Side-chain swaps in a minibinder against a CdiI immunity protein

The target is a CdiI immunity protein domain-containing protein from Nocardioidaceae.

Target sequence: MQTLEALGQLFGAYFHQDWDLDNSDEWEVLESFMRTEPRRARMLPDEIDSVLSTIDTEEQLKSLVIDQLGAYYLADVDGGTYRAWLQEIADRVRAATAG

Starting binder: SLEELEKESFVERQIKRLKKRFGIEINEESRRFFAEVLRKLYEKYKDDPEFHRNIQYILKDFRDLWRAGRRGEIEEIAN

Structure prediction before any mutation:
Amino acid sequence: MQTLEALGQLFGAYFHQDWDLDNSDEWEVLESFMRTEPRRARMLPDEIDSVLSTIDTEEQLKSLVIDQLGAYYLADVDGGTYRAWLQEIADRVRAATAG
Amino acid sequence: SLEELEKESFVERQIKRLKKRFGIEINEESRRFFAEVLRKLYEKYKDDPEFHRNIQYILKDFRDLWRAGRRGEIEEIAN
Repeated sequence: MQTLEALGQLFGAYFHQDWDLDNSDEWEVLESFMRTEPRRARMLPDEIDSVLSTIDTEEQLKSLVIDQLGAYYLADVDGGTYRAWLQEIADRVRAATAG
Repeated sequence: SLEELEKESFVERQIKRLKKRFGIEINEESRRFFAEVLRKLYEKYKDDPEFHRNIQYILKDFRDLWRAGRRGEIEEIAN
């Protein structure tokens, strides 16, 4: 079973209750994580791939992100999905580490 | 008091989110309106972790109702 160490740290420590007061948006939060904990952040794409290959529904993805891993970011608040948001995180990390 | 400072800090943070994330124009009239509604929500729900986890859904509803001119329905959410 995948331990989700990087996702747990990102969601529990960086997407805290007031994440959007010191950051312009969710992507600045991700950039802060990559800058501060680059080795852990590089684990994100593999963890996200594992999550998305294992979990089939938005309800289950939300429960993992919010209830289990503790994020205060609500990916579905304005019509988005947790699947798309997780995929975008993985894409951005890959792009940052490819260059 | 400490509780009053915490309440006003909460209100200020949510108004900032309404402006920053939800694109609401914050002027003297709208700030006063949302501050009163948010104070009521704070008093009722400040100790409920589920409220704090879901506050941004409420703020999104505020945006939609505010843009539609349905201010009374925003007040009803606080009741």

All structures and binding outcomes here are computed predictions, and none is an experimental measurement.

Q: The starting binder is the first template, meaning the best design so far. Its R17, in helix 1, forms salt bridges with target D18 and D20 and a hydrogen bond to the backbone of target Q17. If we swap R to I at position 17, do we lose predicted affinity?

A: Yes, predicted affinity falls. Isoleucine only rests against target D20, and binder K20 loses its backbone hydrogen bonds. This acidic patch probably needs a positive partner.

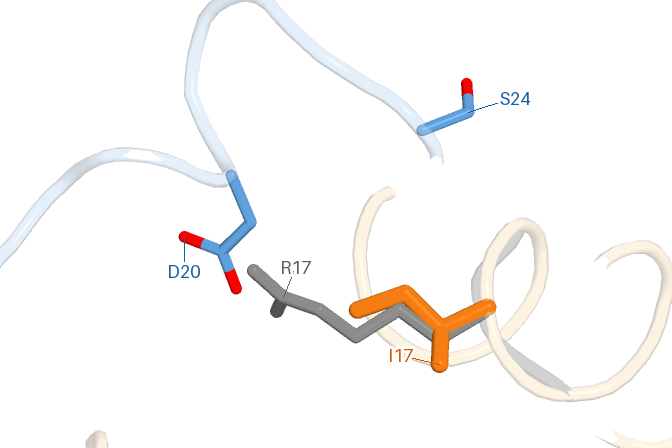
R to I at binder position 17 near target D20 and S24, with the old binder overlaid on the new pose, the old side chain gray, the new one orange and target residues blue. Throughout, dashed lines are the polar contacts of just the one model drawn; the discussion ignores those that don't recur across predictions.

Q: Binder Y57, in helix 3, hydrogen-bonds to target K62 and D76 and lies against L74, D76 and V77. What would you expect from swapping Y to V at position 57?

A: Expect weaker binding, likely. Valine only grazes target L74, apparently too short to replace the ring and lacking a hydroxyl for the hydrogen bonds.

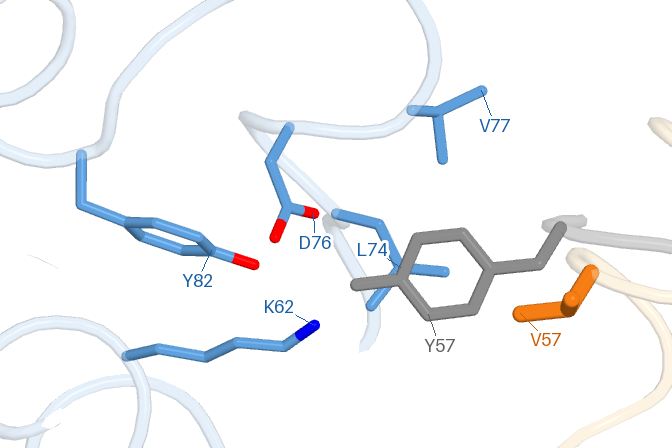
Y to V at binder position 57, with target K62, L74, D76, V77 and Y82.

Q: A candidate combines R to P at position 13, K to E at 16, Q to L at 56 and Y to L at 57. In the template, R13 pairs with target D18, R13 and more faintly K16 touch target L21, Q56 hydrogen-bonds to target D20, and Y57 sits on the target's L74 to V77 loop. Is the candidate predicted to outperform the template?

A: No, it underperforms badly in the prediction, with no reliable binding arrangement. Proline may disrupt helix 1 and glutamate may repel the acidic target, but no single swap can be blamed.

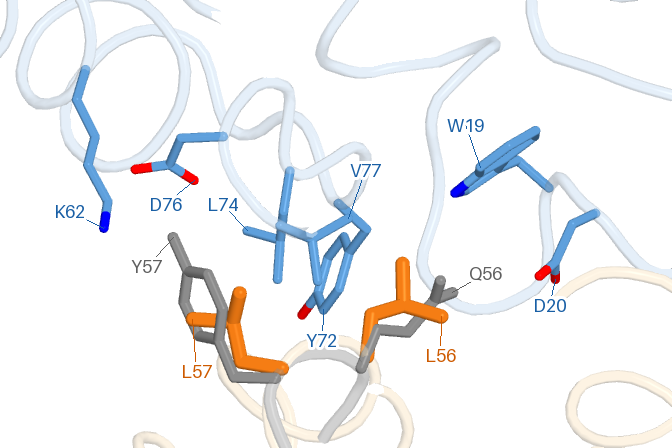
Y to L at binder position 57 and Q to L at 56, overlaid on the earlier pose near target W19, D20, K62, Y72, L74, D76 and V77.

Q: Binder Y57 reaches target K62 and D76 while covering L74 and V77. If we swap Y to H at position 57, does the modelled binder hold on any differently?

A: Yes, it loses much of its predicted hold, and its placement becomes uncertain. Together with valine, this suggests the site needs tyrosine's reach and broad surface, which a smaller ring cannot supply.

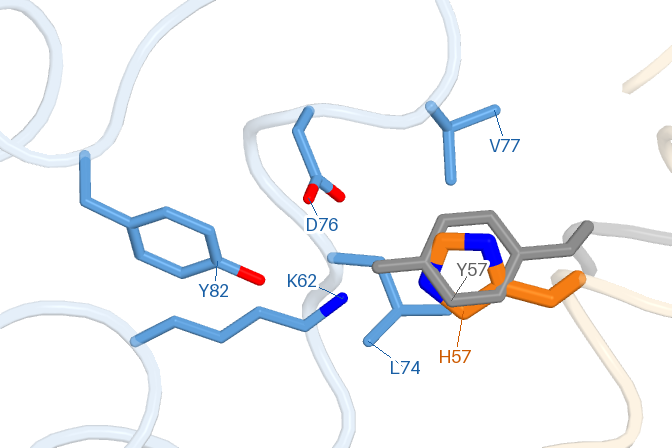
Y to H at binder position 57, with target K62, L74, D76, V77 and Y82.

Q: Binder K20, in helix 1, hydrogen-bonds to the backbone of target D20 and N23 and touches S24. True or false: K to R at position 20 would favor predicted binding.

A: False; it is predicted to disfavor binding. Arginine merely brushes target N23 and S24, and binder Q56 loses its bond to target D20. The charge is unchanged, so the bulkier tip may fit this loop poorly.

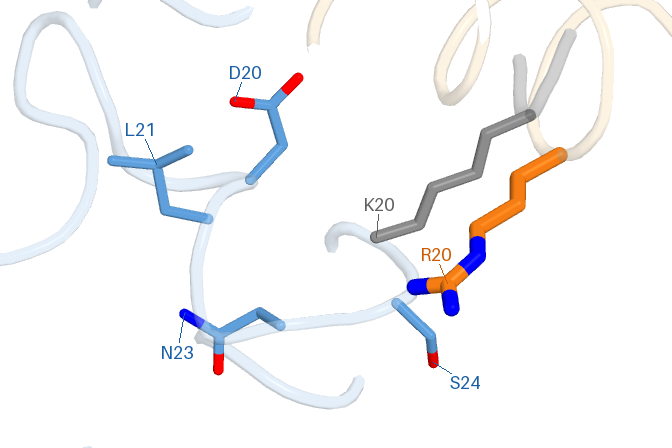
K to R at binder position 20, with target D20, L21, N23 and S24.

Q: Binder K60, in helix 3, rests on target V77. If we swap K to Y at position 60, do we lose predicted affinity?

A: No, we gain predicted affinity, and this candidate becomes the template. Tyrosine covers both target L74 and V77, probably suiting that hydrophobic pair better than lysine does. Binder H52, R53 and Q56 pick up contacts, although R13 loses its salt bridge and K20 changes partners.

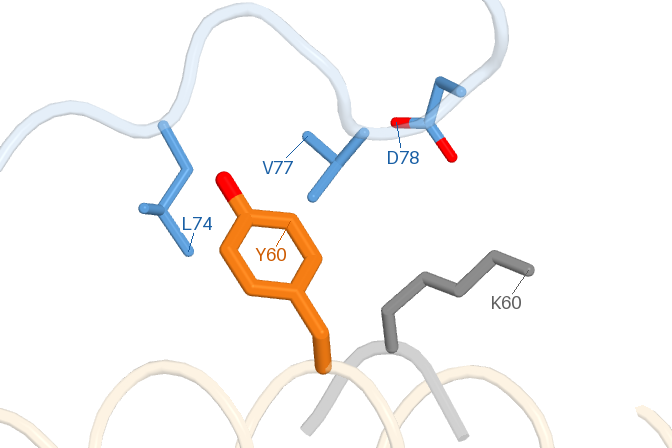
K to Y at binder position 60, with target L74, V77 and D78.

Q: Binder R13 and K20 now contact target L21, R53 meets target A71 and Y72, and Q56 lies on target Y72 and L74. What would you expect from R to E at position 13, K to R at 20, R to G at 53 and Q to L at 56 together?

A: Expect much weaker binding, likely, as no dependable pose emerges. Glutamate near target D18 and a helix-loosening glycine are plausible causes, but the effects cannot be separated.

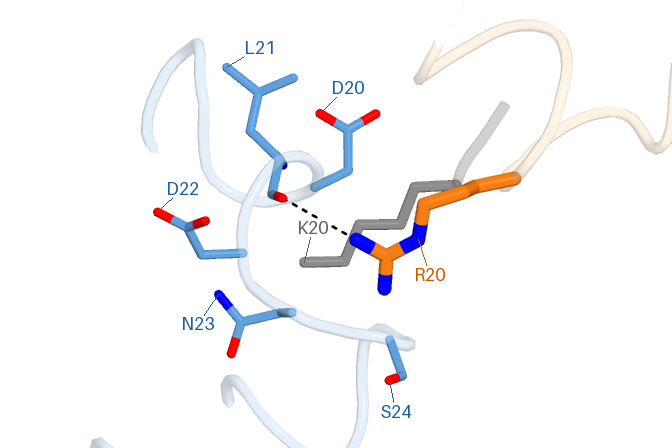
K to R at binder position 20, with target D20, L21, D22, N23 and S24.

Q: In this template, binder K20 hydrogen-bonds to the backbone of target L21. Is a candidate with K to S at position 20 predicted to outperform it?

A: No, they perform alike in the prediction, and the template stays. Serine makes no lasting contact, so lysine seems to add little here. Arginine's earlier cost may reflect awkward bulk more than lost bonds.

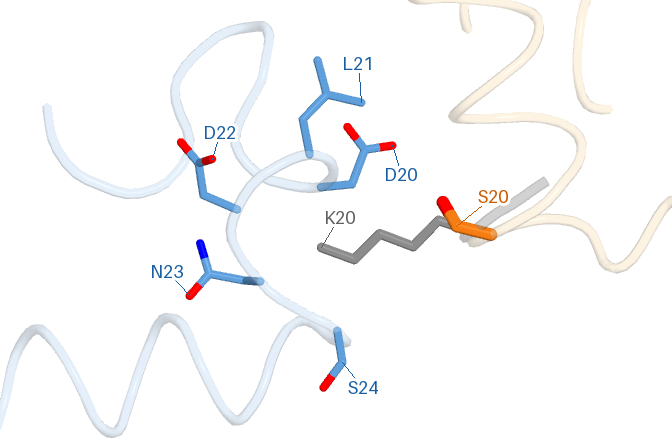
K to S at binder position 20, with target D20, L21, D22, N23 and S24.

Q: Binder R21, in helix 1, leans on target W19 and forms a salt bridge with target D20. If we swap R to L at position 21, does the modelled binder hold on any differently?

A: Yes, it loses some predicted hold. Leucine finds no steady partner, and binder H52 and R53 shed contacts too. A nonpolar side chain probably has little to offer target D20.

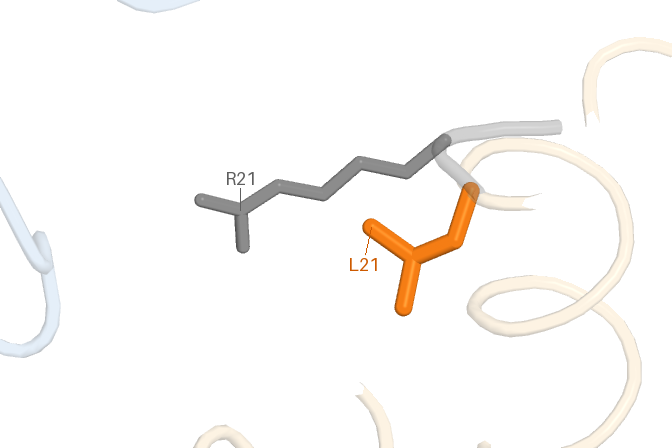
R to L at binder position 21, with the old binder overlaid on the new pose and no target residue near enough to draw.

Q: A candidate carries K to R at position 7, K to H at 19, R to N at 21 and V to L at 37, the last in helix 2. Of the old residues, only R21 steadily touches the target, at W19 and D20. True or false: these swaps would favor predicted binding.

A: True, and all four pass into the new template. Binder N21 hydrogen-bonds to target D20, while the other three stay out of steady contact. Binder R13 regains its salt bridge and K20 its original backbone bonds. A neutral polar group may suffice at position 21, though no swap earns the credit alone.

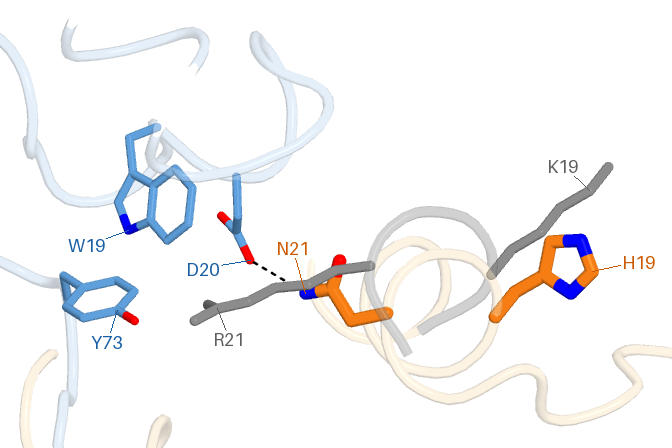
R to N at binder position 21 and K to H at 19, with target W19, D20 and Y73.

Q: Binder R53, in helix 3, hydrogen-bonds to the backbone of target I66 and A71 and presses on I66 and Y72. If we swap R to V at position 53, do we lose predicted affinity?

A: No, predicted affinity rises, and the swap joins the template. Valine only skims target I66 and L74, so its own contacts do not explain the gain. Binder Y57 gains contact with target K62 and a hydrogen bond to D76, hinting that a compact neighbor lets it settle.

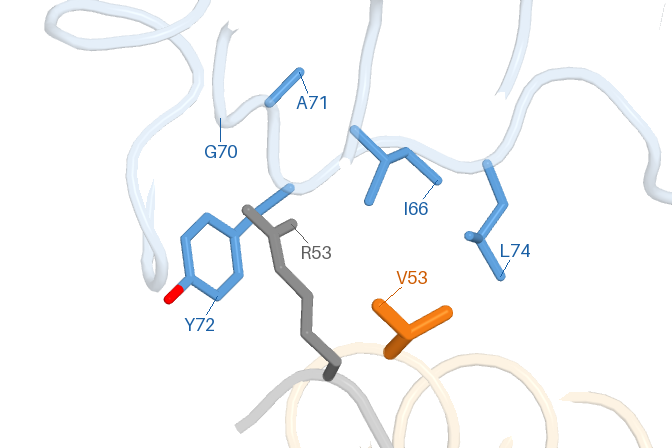
R to V at binder position 53, with target I66, G70, A71, Y72 and L74.

Q: Binder R13, in helix 1, forms a salt bridge with target D18 and lies along target L21. What would you expect from R to L at position 13?

A: Expect weaker binding, likely. Leucine hardly reaches either residue, and binder Q56 slips off target Y72. The lost charge and length are the probable causes.

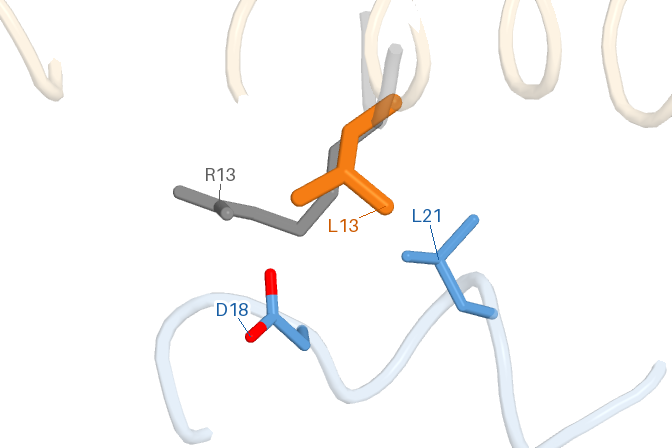
R to L at binder position 13, with target D18 and L21.

Q: Binder L2 has no steady target contact, while H52 touches target Y72, Q56 touches Y72 and L74, and Y60 touches L74 and V77. Is a candidate with L to E at position 2, H to Y at 52, Q to L at 56 and Y to K at 60 predicted to outperform the template?

A: No, it falls far behind in the prediction and cannot be placed with confidence. Undoing the helpful tyrosine at position 60 probably contributes, but the other swaps may too.

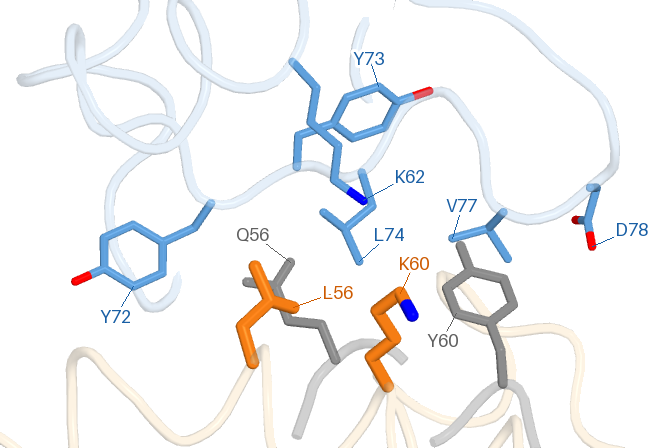
Q to L at binder position 56 and Y to K at 60, with target K62, Y72, Y73, L74, V77 and D78.

Q: Binder R13 pairs with target D18 and touches target L21. If we swap R to Q at position 13, does the modelled binder hold on any differently?

A: Yes, its predicted hold weakens. Glutamine makes only faint contact with target L21. Since leucine also does worse, polarity alone seems no substitute for a long, positive side chain.

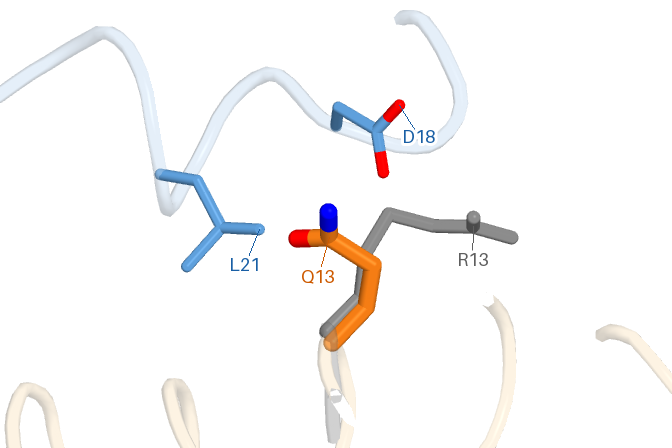
R to Q at binder position 13, with target D18 and L21.

Q: Binder Q56, in helix 3, lies against target Y72 and L74. True or false: Q to E at position 56 would favor predicted binding.

A: False; it is predicted to disfavor binding strongly. Glutamate keeps target L74 but loses Y72, and binder Y60 leaves L74. The shape hardly changes, so negative charge against a hydrophobic patch on an acidic target is the likely problem.

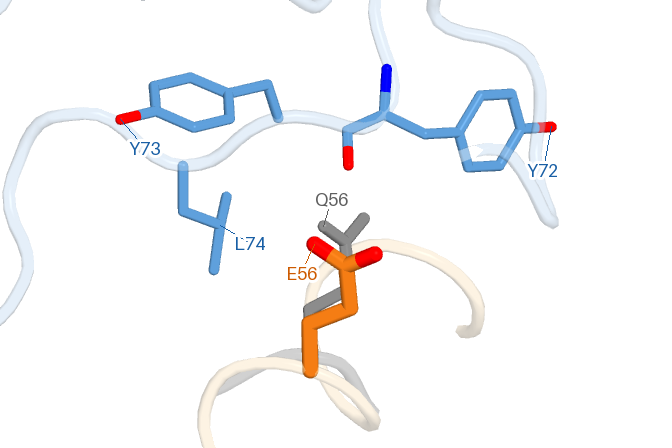
Q to E at binder position 56, with target Y72, Y73 and L74.

Q: With binder Q56 still resting on target Y72 and L74, do we lose predicted affinity by swapping Q to Y at position 56?

A: Yes, predicted affinity falls sharply. Tyrosine keeps both contacts and adds a hydrogen bond to the backbone of target Q17, so the contacts do not explain the drop. The ring may be too bulky here.

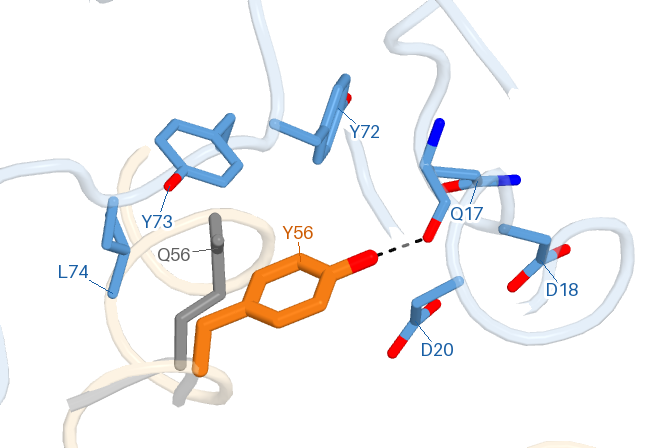
Q to Y at binder position 56, with target Q17, D18, D20, Y72, Y73 and L74.

The best design is the template carrying R7, H19, N21, L37, V53 and Y60. It is predicted to bind far better than the starting binder, with a confidently modelled interface.

Final binder: SLEELERESFVERQIKRLHKNFGIEINEESRRFFAELLRKLYEKYKDDPEFHVNIQYILYDFRDLWRAGRRGEIEEIAN

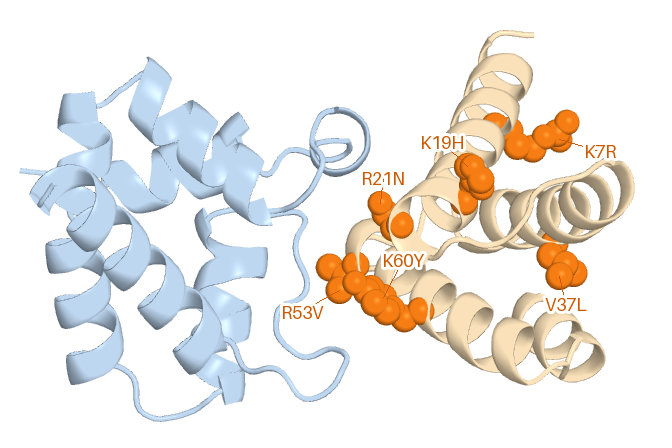
The final complex, with the target pale blue, the binder pale orange and side chains that differ from the start as orange spheres.

On helix 1, the predictions favor arginines at binder positions 13 and 17 to meet target D18 and D20, and a polar residue such as asparagine at 21. Position 20 tolerates lysine or serine.

On helix 3, they favor tyrosines at 57 and 60 over target L74 and V77, with Y57 also bonding to K62 and D76. They prefer glutamine at 56 and compact valine at 53. Binder H52 against target Y72 and R63 paired with target D78 complete the interface, though neither is tested alone.

The predictions argue against removing the charge at 13 or 17, shrinking Y57, or placing arginine at 20, leucine at 21, or glutamate or tyrosine at 56.